# Editing a Helical Minibinder Against a GntR-Family Transcriptional Regulator

The target is a DNA-binding transcriptional regulator of the GntR family from Alphaproteobacteria, possibly a single domain of it.

Target sequence: MVVLDSQDSIGGGLHRRLRDDIIFGRFAPGSKLRLEQLRKHYDVSITTLREALPRLVSDGLIHFEPAKGFEVAAISARELREISDMRLLLEQHAIAQSFAKGGLDWEASVLAAHHKLSRMETRMLSGDRSVSEAWKRYDREFHAALISACGSPELLAAHDRIFDRFLRYQVLLVMFRGKEASDEHDALMAAALDHDADRAQRLLVQHIGACIDYTVAHGLLEDAQ

Starting binder, the first template: MEELRRRKERAIELMHQANRAAAKPGEPNEGHAELNRQAADVLDIVIDLIDRDDEEARRRAPAVIEQIDAVIEKFERFLEEMARRQ

Folding the sequences together gives this model.
């Protein structure tokens, strides 16, 4: 275990708070992150911030430029396509491994994650958007459960970072897609219980592609030049 | 339905402008985040109605126009406030 300093638990709390604030849109895309303003807002030392911000650079949620400092990552149709392609690449491989290796405990974990997601989707479909953050957290948990038996901590770590970047787009652009999205999650769960990796892999292509198509078709992102 | 399409385009344009304006201060903006969430909720409905373009969509359009006009007004006020802070 590597300890960065005596305040590592405090720095971990700041990293999570800042990560969540970026993912859930509290900093606009492209925002400069000015240390004095962040220090005041989060009530932490400059040293704590200087230790936490590089972790967010590693996560791909902010960028560092030597002459300009830290900036929240911009959004673009190009980036959405690139991170979606990477998400697919990781999940396609992980699905094959996870479905081959997963047993009854894994199946139970997929069912439990799906249940929590399904409950939030039902509320969203009824018009209750107050649960949108819980819905996105359970969406993340469900996709993580599907691949959880893949046997590769490195793949899972890379997926976590890519999924957070994808999640930010979903939050910023509100890509619920209603019953269609819910039906896709139901079908993925059914494929997992059948250990049918080929079907889940095809469903994932459709599932992730629909998000990109929706965003592009309705002009929700500024064109990148 | 043309009124709804025009308002959708206006709201999206304002959303992009608000994102750029909110990026300049370098600190979290809860008002901006909440405004984007409200706009996204209404735009999701607007897009559904435009894509359907059936009798029910036309019946619902006047109420949804009121909702999107409220969002447009909030964006306009936000942009005015951000301009004054410069």
């Amino acid at each position: 275990m590597v300890v960065l300093d005596s305040q590592d638990s405090i720095g971990g709390g700041l990293h999570r708070r800042l990560r969540d604030d970026i993912i859930f849109g509290r900093f606009a895309p492209g925002s400069k992150l000015r240390l004095e303003q962040l220090r005041k807002h989060y009530d932490v030392s400059i040293t704590t911030l200087r230790e936490a911000l590089p972790r967010l650079v590693s996560d791909g949620l902010i960028h560092f430029e030597p002459a300009k400092g830290f900036e929240v990552a911009a959004i673009s149709a190009r980036e959405l396509r690139e991170i979606s392609d990477m998400r697919l690449l990781l999940e396609q491989h992980a699905i094959a491994q996870s479905f081959a290796k997963g047993g009854l405990d894994w199946e139970a974990s997929v069912l439990a994650a799906h249940h929590k997601l399904s409950r939030m989707e039902t509320r969203m479909l009824s018009g209750d958007r107050s649960v949108s953050e819980a819905w996105k957290r359970y969406d993340r948990e469900f996709h993580a459960a599907l691949i959880s038996a893949c046997g590769s901590p490195e793949l899972l770590a890379a997926h976590d970072r890519i999924f957070d970047r994808f999640l930010r787009y979903q939050v910023l652009l509100v890509m619920f897609r209603g019953k269609e999205a819910s039906d896709e999650h139901d079908a993925l769960m059914a494929a997992a219980l059948d250990h049918d990796a080929d079907r889940a892999q095809r469903l994932l292509v459709q599932h992730i592609g629909a998000c990109i198509d929706y965003t592009v078709a309705h002009g929700l992102l500024e064109d990148a030049q | 339905m043309e009124e709804l399409r025009r308002r959708k385009e206006r709201a999206i344009e304002l959303m992009h402008q608000a994102n750029r304006a909110a990026a300049k201060p370098g600190e979290p903006n809860e008002g901006h985040a909440e405004l984007n969430r409200q706009a996204a909720d209404v735009l999701d409905i607007v897009i559904d109605l435009i894509d359907r373009d059936d009798e029910e969509a036309r019946r619902r359009a006047p109420a949804v126009i009121e909702q999107i006009d409220a969002v447009i007004e909030k964006f306009e006020r936000f942009l005015e406030e951000m301009a004054r802070r410069q």

Structures and binding outcomes alike are computed from modelled interfaces; none was measured.

## 1. Pro28Asp

The Pro28Asp variant was predicted to lose affinity for the target, so the starting design remained the template. Binder Pro28 sits in the loop between the first two helices, where it packed against the target's Arg26, Phe27 and His41. The modelling gave no dependable position for the aspartate. A small, charged side chain is probably a poor replacement for an apolar one beside Phe27, even with Arg26 nearby.

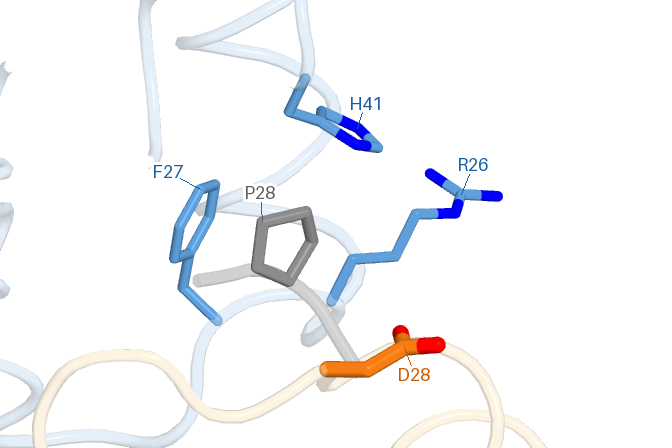
Pro28Asp laid onto the earlier pose, with the old side chain gray, the new one orange, and target residues Arg26, Phe27 and His41 blue. Here and below, any dashes link polar atoms that lie close in one sampled model; the text goes by what most predictions agree on, which may be fewer bonds.

## 2. Ile12Val + Gly26Arg

The binder bearing Ile12Val + Gly26Arg was predicted to engage the target less tightly than the template did, and it was set aside. Binder Ile12, on helix 1, packed on the target's Leu220. Binder Gly26, in the loop, lay at the edge of a patch that includes target Lys32 and Arg34. Neither new side chain was placed reliably. An added arginine may have been repelled by those two positive residues, but the pair was tested together, so the loss cannot be assigned to either edit.

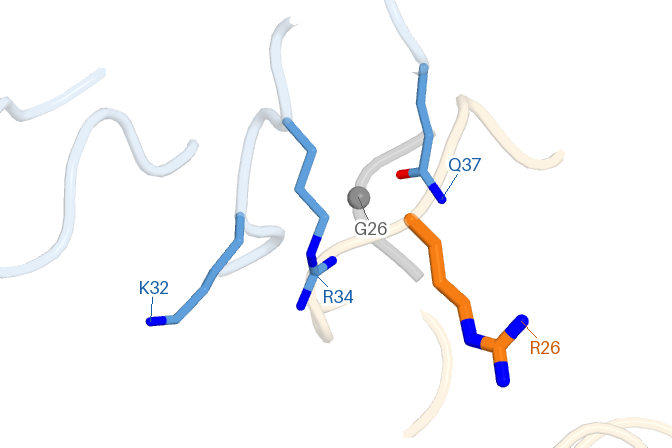
Gly26Arg laid onto the earlier pose, with target residues Lys32, Arg34 and Gln37.

## 3. Asp44Glu

Following Asp44Glu, predicted binding to the target was essentially unaltered, and the template stayed as it was. Binder Asp44, on helix 2, formed a salt bridge with the target's Arg129 and a hydrogen bond to its Tyr214. Glutamate kept the salt bridge, lost the hydrogen bond and packed on target Phe176 instead. With the negative charge preserved, the one loss and the one gain may roughly have cancelled.

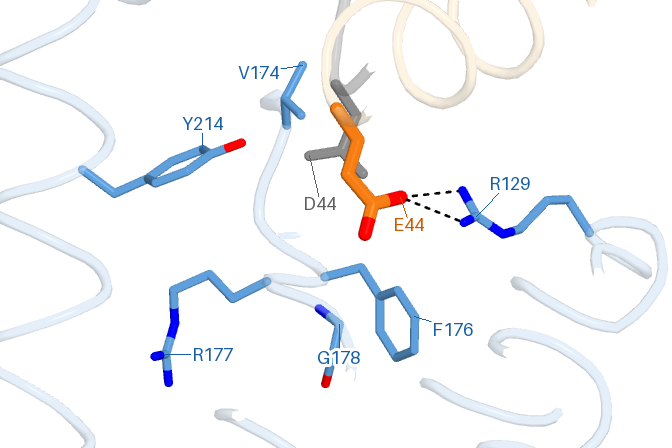
Asp44Glu, with target residues Arg129, Val174, Phe176, Arg177, Gly178 and Tyr214.

## 4. Pro28Glu

The Pro28Glu variant was predicted to bind the target less avidly than the template, which was therefore kept. This edit returned to the loop position that rests on the target's Arg26, Phe27 and His41. As with aspartate, the new side chain had no dependable modelled position. The extra length of glutamate did not rescue the acidic group, which suggests that a negative charge suits this partly aromatic surface badly.

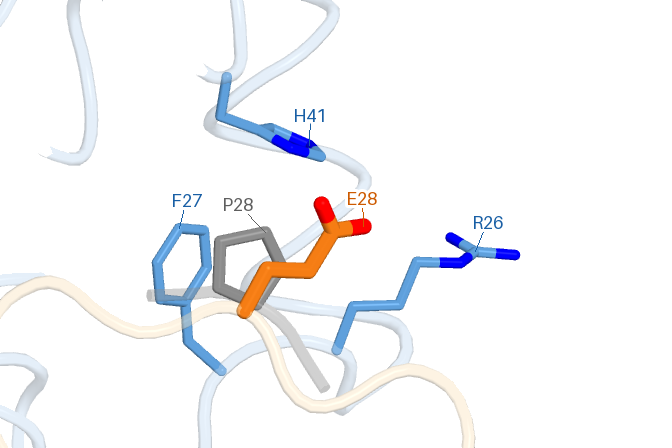
Pro28Glu laid onto the earlier pose, with target residues Arg26, Phe27 and His41.

## 5. Lys8Thr + Ile47Gln

The Lys8Thr + Ile47Gln variant was predicted to lose a large amount of affinity for the target, and the template did not change. Binder Ile47, on helix 2, packed on the target's Tyr214 and His218; binder Lys8, on helix 1, only grazed His218. Neither replacement was placed with confidence. Exchanging apolar isoleucine for polar glutamine probably weakened the packing, though no variant separated the two edits.

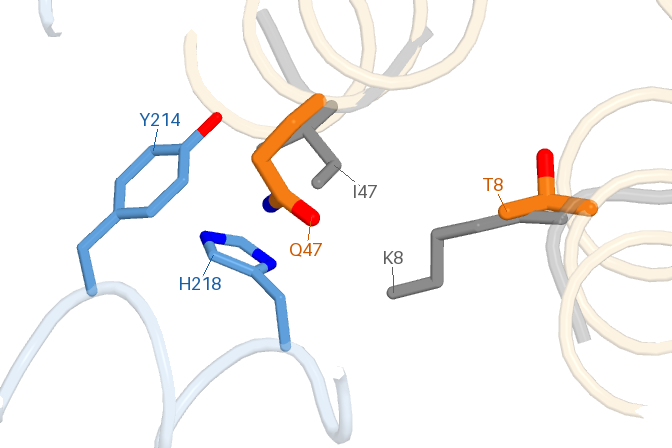
Ile47Gln and Lys8Thr laid onto the earlier pose, with target residues Tyr214 and His218.

## 6. Pro28Tyr

The binder bearing Pro28Tyr was predicted to engage the target more tightly than the template did, and it became the new template. Tyrosine kept the proline's contacts with the target's Arg26, Phe27 and His41 and added one with Asp21. Its aromatic ring offers more surface than proline, and its hydroxyl tolerates polar neighbours, a combination that plausibly suits this mixed patch.

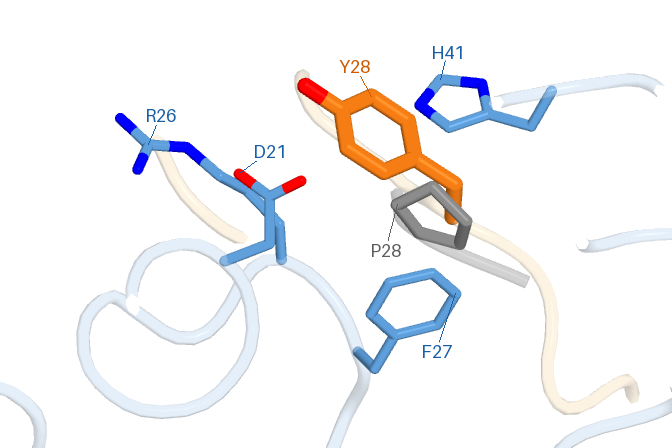
Pro28Tyr, with target residues Asp21, Arg26, Phe27 and His41.

## 7. Asp44Lys

Following Asp44Lys, predicted binding to the target was enhanced, and this variant became the template. Binder Asp44 had bridged to the target's Arg129, hydrogen-bonded to Tyr214 and to the backbone of Arg177, and packed on Val174 and Phe176. Lysine gave all of that up, packing on Arg177 and forming a salt bridge with target Glu180. Elsewhere, binder Arg37 gained a hydrogen bond to the backbone of target Phe24, and binder Ala33 gained packing on Gly25, while binder Lys8 lost its hydrogen bond to His218. The new charge pairing may have helped, but the contacts explain the gain only in part.

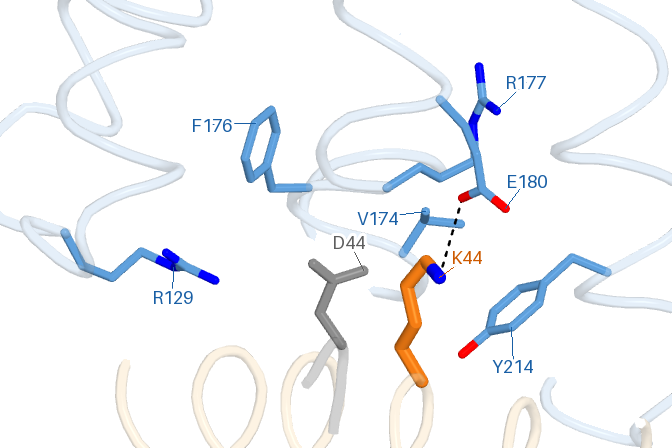
Asp44Lys, with target residues Arg129, Val174, Phe176, Arg177, Glu180 and Tyr214.

## 8. His16Arg + Asp51Glu

The His16Arg + Asp51Glu variant was predicted to bind the target far less avidly than the template, which was retained. Binder His16, on helix 1, hydrogen-bonded to the backbone of the target's Gly219 and packed on Leu220, Leu221 and Glu222. Binder Asp51, near the end of helix 2, only skimmed target His218. Neither new side chain had a reliable position, so the contacts do not show which edit did the damage.

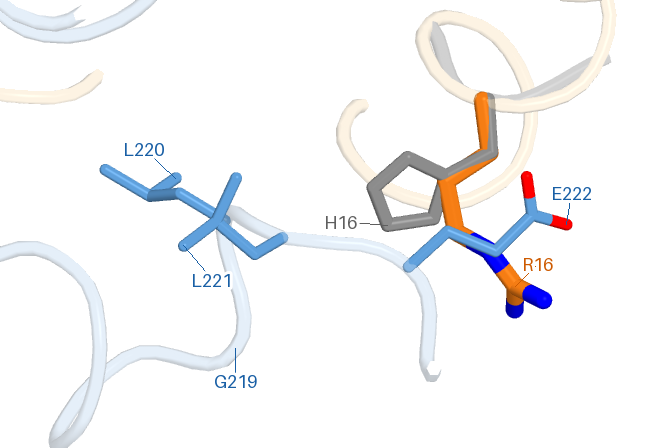
His16Arg laid onto the earlier pose, with target residues Gly219, Leu220, Leu221 and Glu222.

## 9. His16Arg

The His16Arg variant was predicted to lose much of its affinity for the target, and the template stood. Tested alone, this edit was enough for a large predicted loss. Arginine formed a salt bridge with the target's Glu222, but the hydrogen bond to Gly219 and the packing on Leu220 and Leu221 disappeared. Neighbouring binder Met15 also came off Leu220. One new charge pair probably could not repay the lost apolar contact.

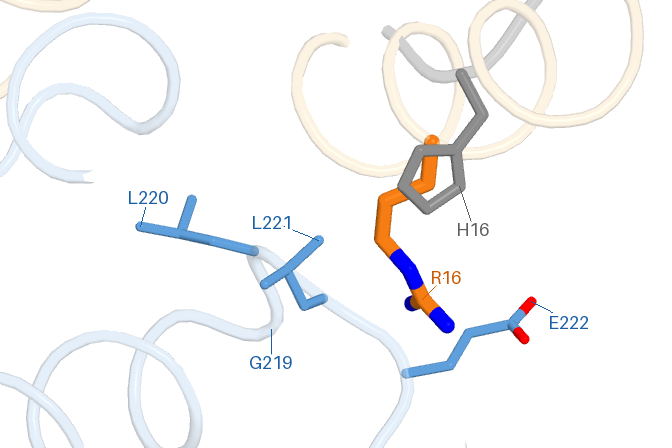
His16Arg, with target residues Gly219, Leu220, Leu221 and Glu222.

## 10. Asn29Met

The binder bearing Asn29Met was predicted to engage the target less tightly than the template did, and it was not carried forward. Binder Asn29, in the loop, met the target's Arg26 through a hydrogen bond between the two backbones. Methionine kept that same bond, and no other contact was seen to change. The contacts therefore do not explain the predicted loss.

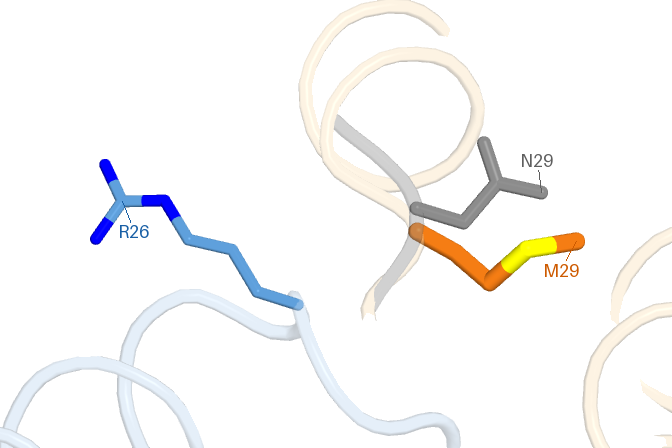
Asn29Met, with target residue Arg26.

## 11. Tyr28Leu

Following Tyr28Leu, predicted binding to the target was greatly reduced, leaving the template in place. Leucine still touched the target's Asp21, Arg26, Phe27 and His41, the same four residues as tyrosine. Contacts were lost elsewhere: binder Met15 with Leu220, Ala33 with Gly25, and Arg37 with the backbone of Phe24. Leucine has neither an aromatic ring nor a hydroxyl, so apolar bulk alone seems not to satisfy this site.

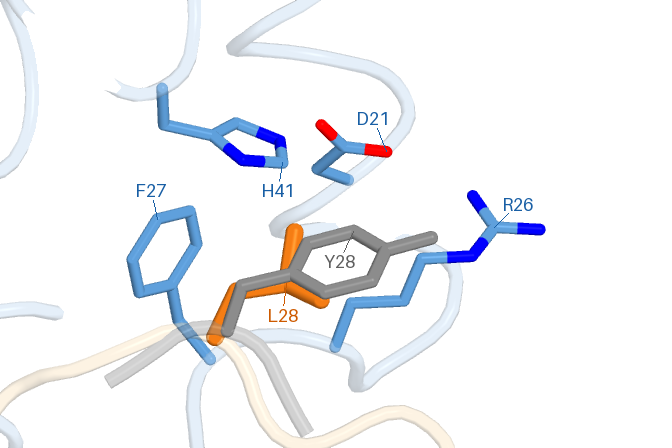
Tyr28Leu, with target residues Asp21, Arg26, Phe27 and His41.

## 12. Tyr28Phe

The Tyr28Phe variant was predicted to bind the target far less avidly than the template, which again was kept. This edit removes only the hydroxyl. The ring still packed on the target's Arg26, Phe27 and His41, but contact with Asp21 was lost, as was binder Arg37's hydrogen bond to the backbone of Phe24. The polar hydroxyl thus appears to matter in its own right, perhaps because it suits the neighbourhood of Asp21.

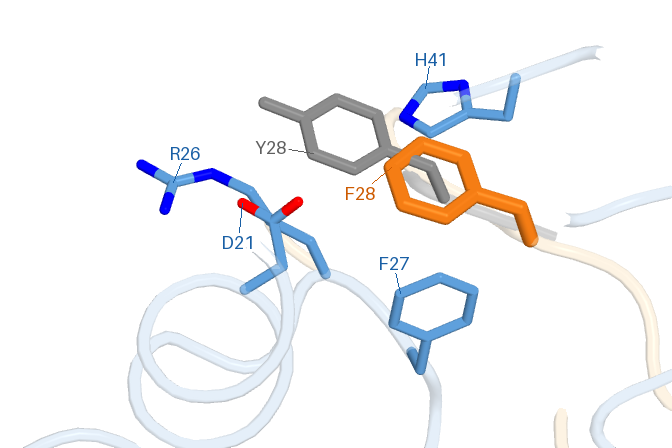
Tyr28Phe, with target residues Asp21, Arg26, Phe27 and His41.

## 13. Tyr28Arg

The Tyr28Arg variant was predicted to lose affinity for the target, and the template was unchanged. On paper arginine did well: it touched the same four target residues, with a salt bridge to Asp21 and a hydrogen bond to His41. It also brought its positive charge close to the target's Arg26, and that repulsion may have offset the gains. Binder Ala33 and Arg37 lost their contacts with Gly25 and the Phe24 backbone.

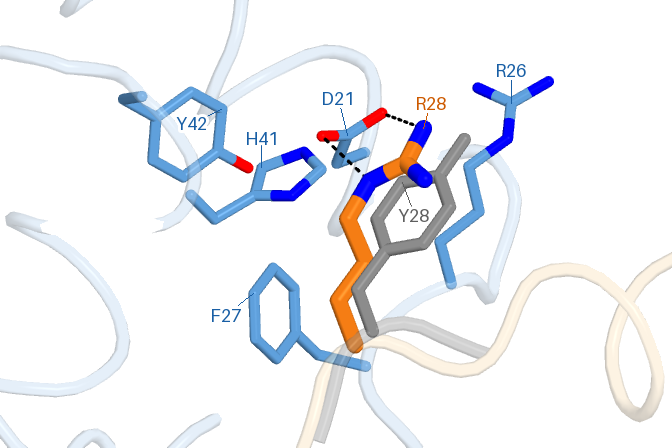
Tyr28Arg, with target residues Asp21, Arg26, Phe27, His41 and Tyr42.

## 14. Gly26Tyr

The binder bearing Gly26Tyr was predicted to engage the target far less tightly than the template did, so it was dropped. Tyrosine made only glancing contact with the target's Ser31, Lys32 and Gln37, little different from glycine. Meanwhile the neighbouring binder residue, Pro25, lost its backbone hydrogen bond to target Arg34. The bulk of the new side chain may have disturbed a loop that fits closely with glycine in place.

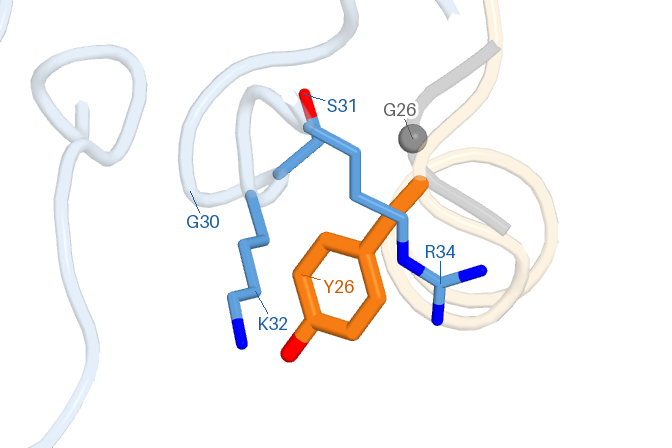
Gly26Tyr, with target residues Gly30, Ser31, Lys32 and Arg34.

## 15. His32Tyr + Asp51Glu

Following His32Tyr + Asp51Glu, predicted binding to the target was enhanced, and the double variant became the template. Binder His32, at the start of helix 2, had only brushed the target's Gly25 and Ala28; tyrosine packed on Ala28. Glutamate at 51, one carbon longer than aspartate, packed on and hydrogen-bonded to target His218. Binder His16, Asn19 and Asn36 gained hydrogen bonds to the backbones of Leu220, Pro29 and Leu172, while His16 lost its packing on Leu221. Greater reach at both positions may have helped, but the edits share the credit.

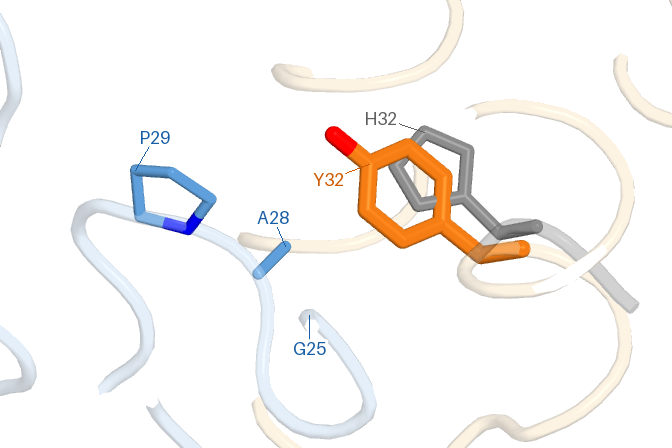
His32Tyr, with target residues Gly25, Ala28 and Pro29.

## 16. Asp41Asn + Val64Thr

The Asp41Asn + Val64Thr variant was predicted to bind the target less avidly than the template, which remained in force. Binder Asp41, on helix 2, formed a salt bridge with the target's Arg129 and packed on Arg129 and Met175. Asparagine, which is neutral, barely reached Arg129. Binder Val64, on helix 3, had no steady target contact before or after its edit. Loss of the charge pair is the likelier cause, though the edits were not separated.

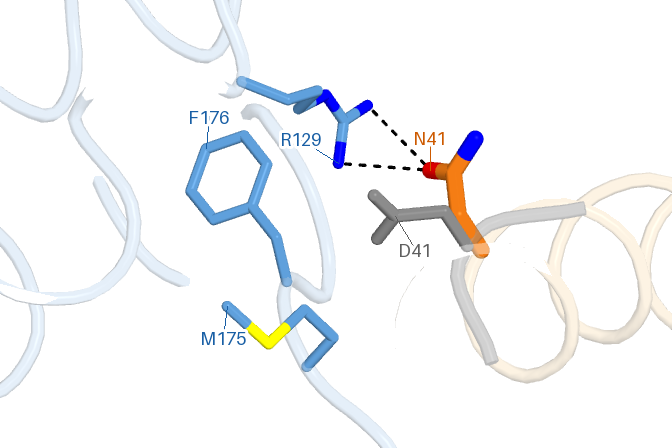
Asp41Asn, with target residues Arg129, Met175 and Phe176.

## 17. Asp41Asn + Lys44Asp

The Asp41Asn + Lys44Asp variant was predicted to lose a great deal of affinity for the target, and the template was kept. Asparagine 41 packed on the target's Arg129 without a salt bridge. Aspartate 44 took up a salt bridge with that same arginine and packed on Val174 and Phe176, giving up lysine's contacts with Arg177 and Tyr214. Binder Asn19, Glu30 and Ala33 also lost contacts with Pro29, Arg26 and Gly25. Moving the negative charge from 41 to 44 evidently did not compensate in the model, but the two effects cannot be divided.

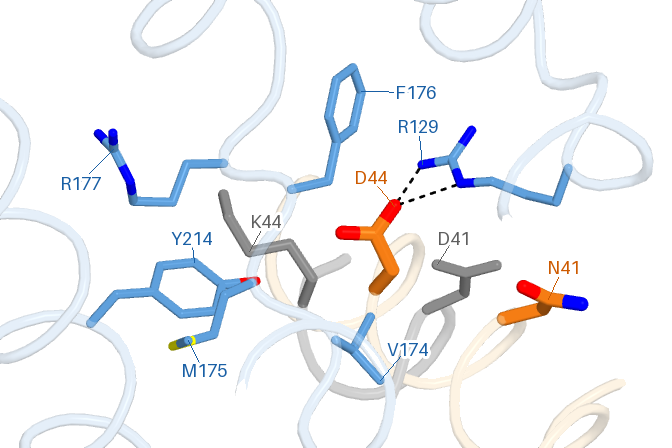
Lys44Asp and Asp41Asn, with target residues Arg129, Val174, Met175, Phe176, Arg177 and Tyr214.

## The final design

The best design was the template from the fifteenth trial, carrying Pro28Tyr, His32Tyr, Asp44Lys and Asp51Glu. It was predicted to bind far better than the starting binder.

Final binder: MEELRRRKERAIELMHQANRAAAKPGEYNEGYAELNRQAADVLKIVIDLIERDDEEARRRAPAVIEQIDAVIEKFERFLEEMARRQ

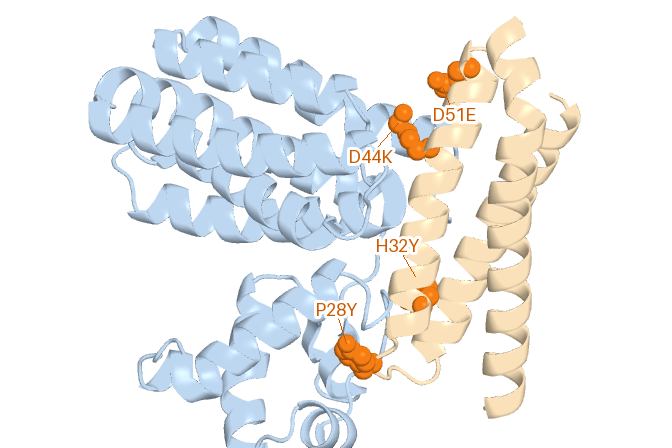
The whole final complex, with the target pale blue, the binder pale orange, and side chains that differ from the start shown as orange spheres.

## What this target wants from a binder

The predictions favor tyrosine at binder position 28, against the target's Asp21, Arg26, Phe27 and His41. Both the ring and the hydroxyl seem to count: leucine, phenylalanine and arginine all fell short of it, and acidic residues fared worse than the original proline.

At position 16 they favor histidine over arginine, which paired with Glu222 but lost the contacts with the target's leucines. Position 44 favors lysine over aspartate, with glutamate no better than aspartate, although the contacts only partly say why. Position 41 appears to need a negative charge facing Arg129, but asparagine was tried only alongside other edits.

In the loop, glycine at 26 is best left alone: tyrosine was strongly disfavored, and arginine also failed, though in company with another edit. Asparagine at 29 was preferred to methionine for reasons the contacts do not reveal. Apolar residues at 12 and 47, facing Leu220 and the Tyr214–His218 surface, look worth keeping, on evidence from paired edits only. Tyrosine at 32 and glutamate at 51 were favorable together; their separate shares remain unknown.

The broader lesson is to match mixed surfaces with side chains that are both apolar and polar, to avoid added positive charge near target Arg26, and not to assume that a new salt bridge will repay lost packing.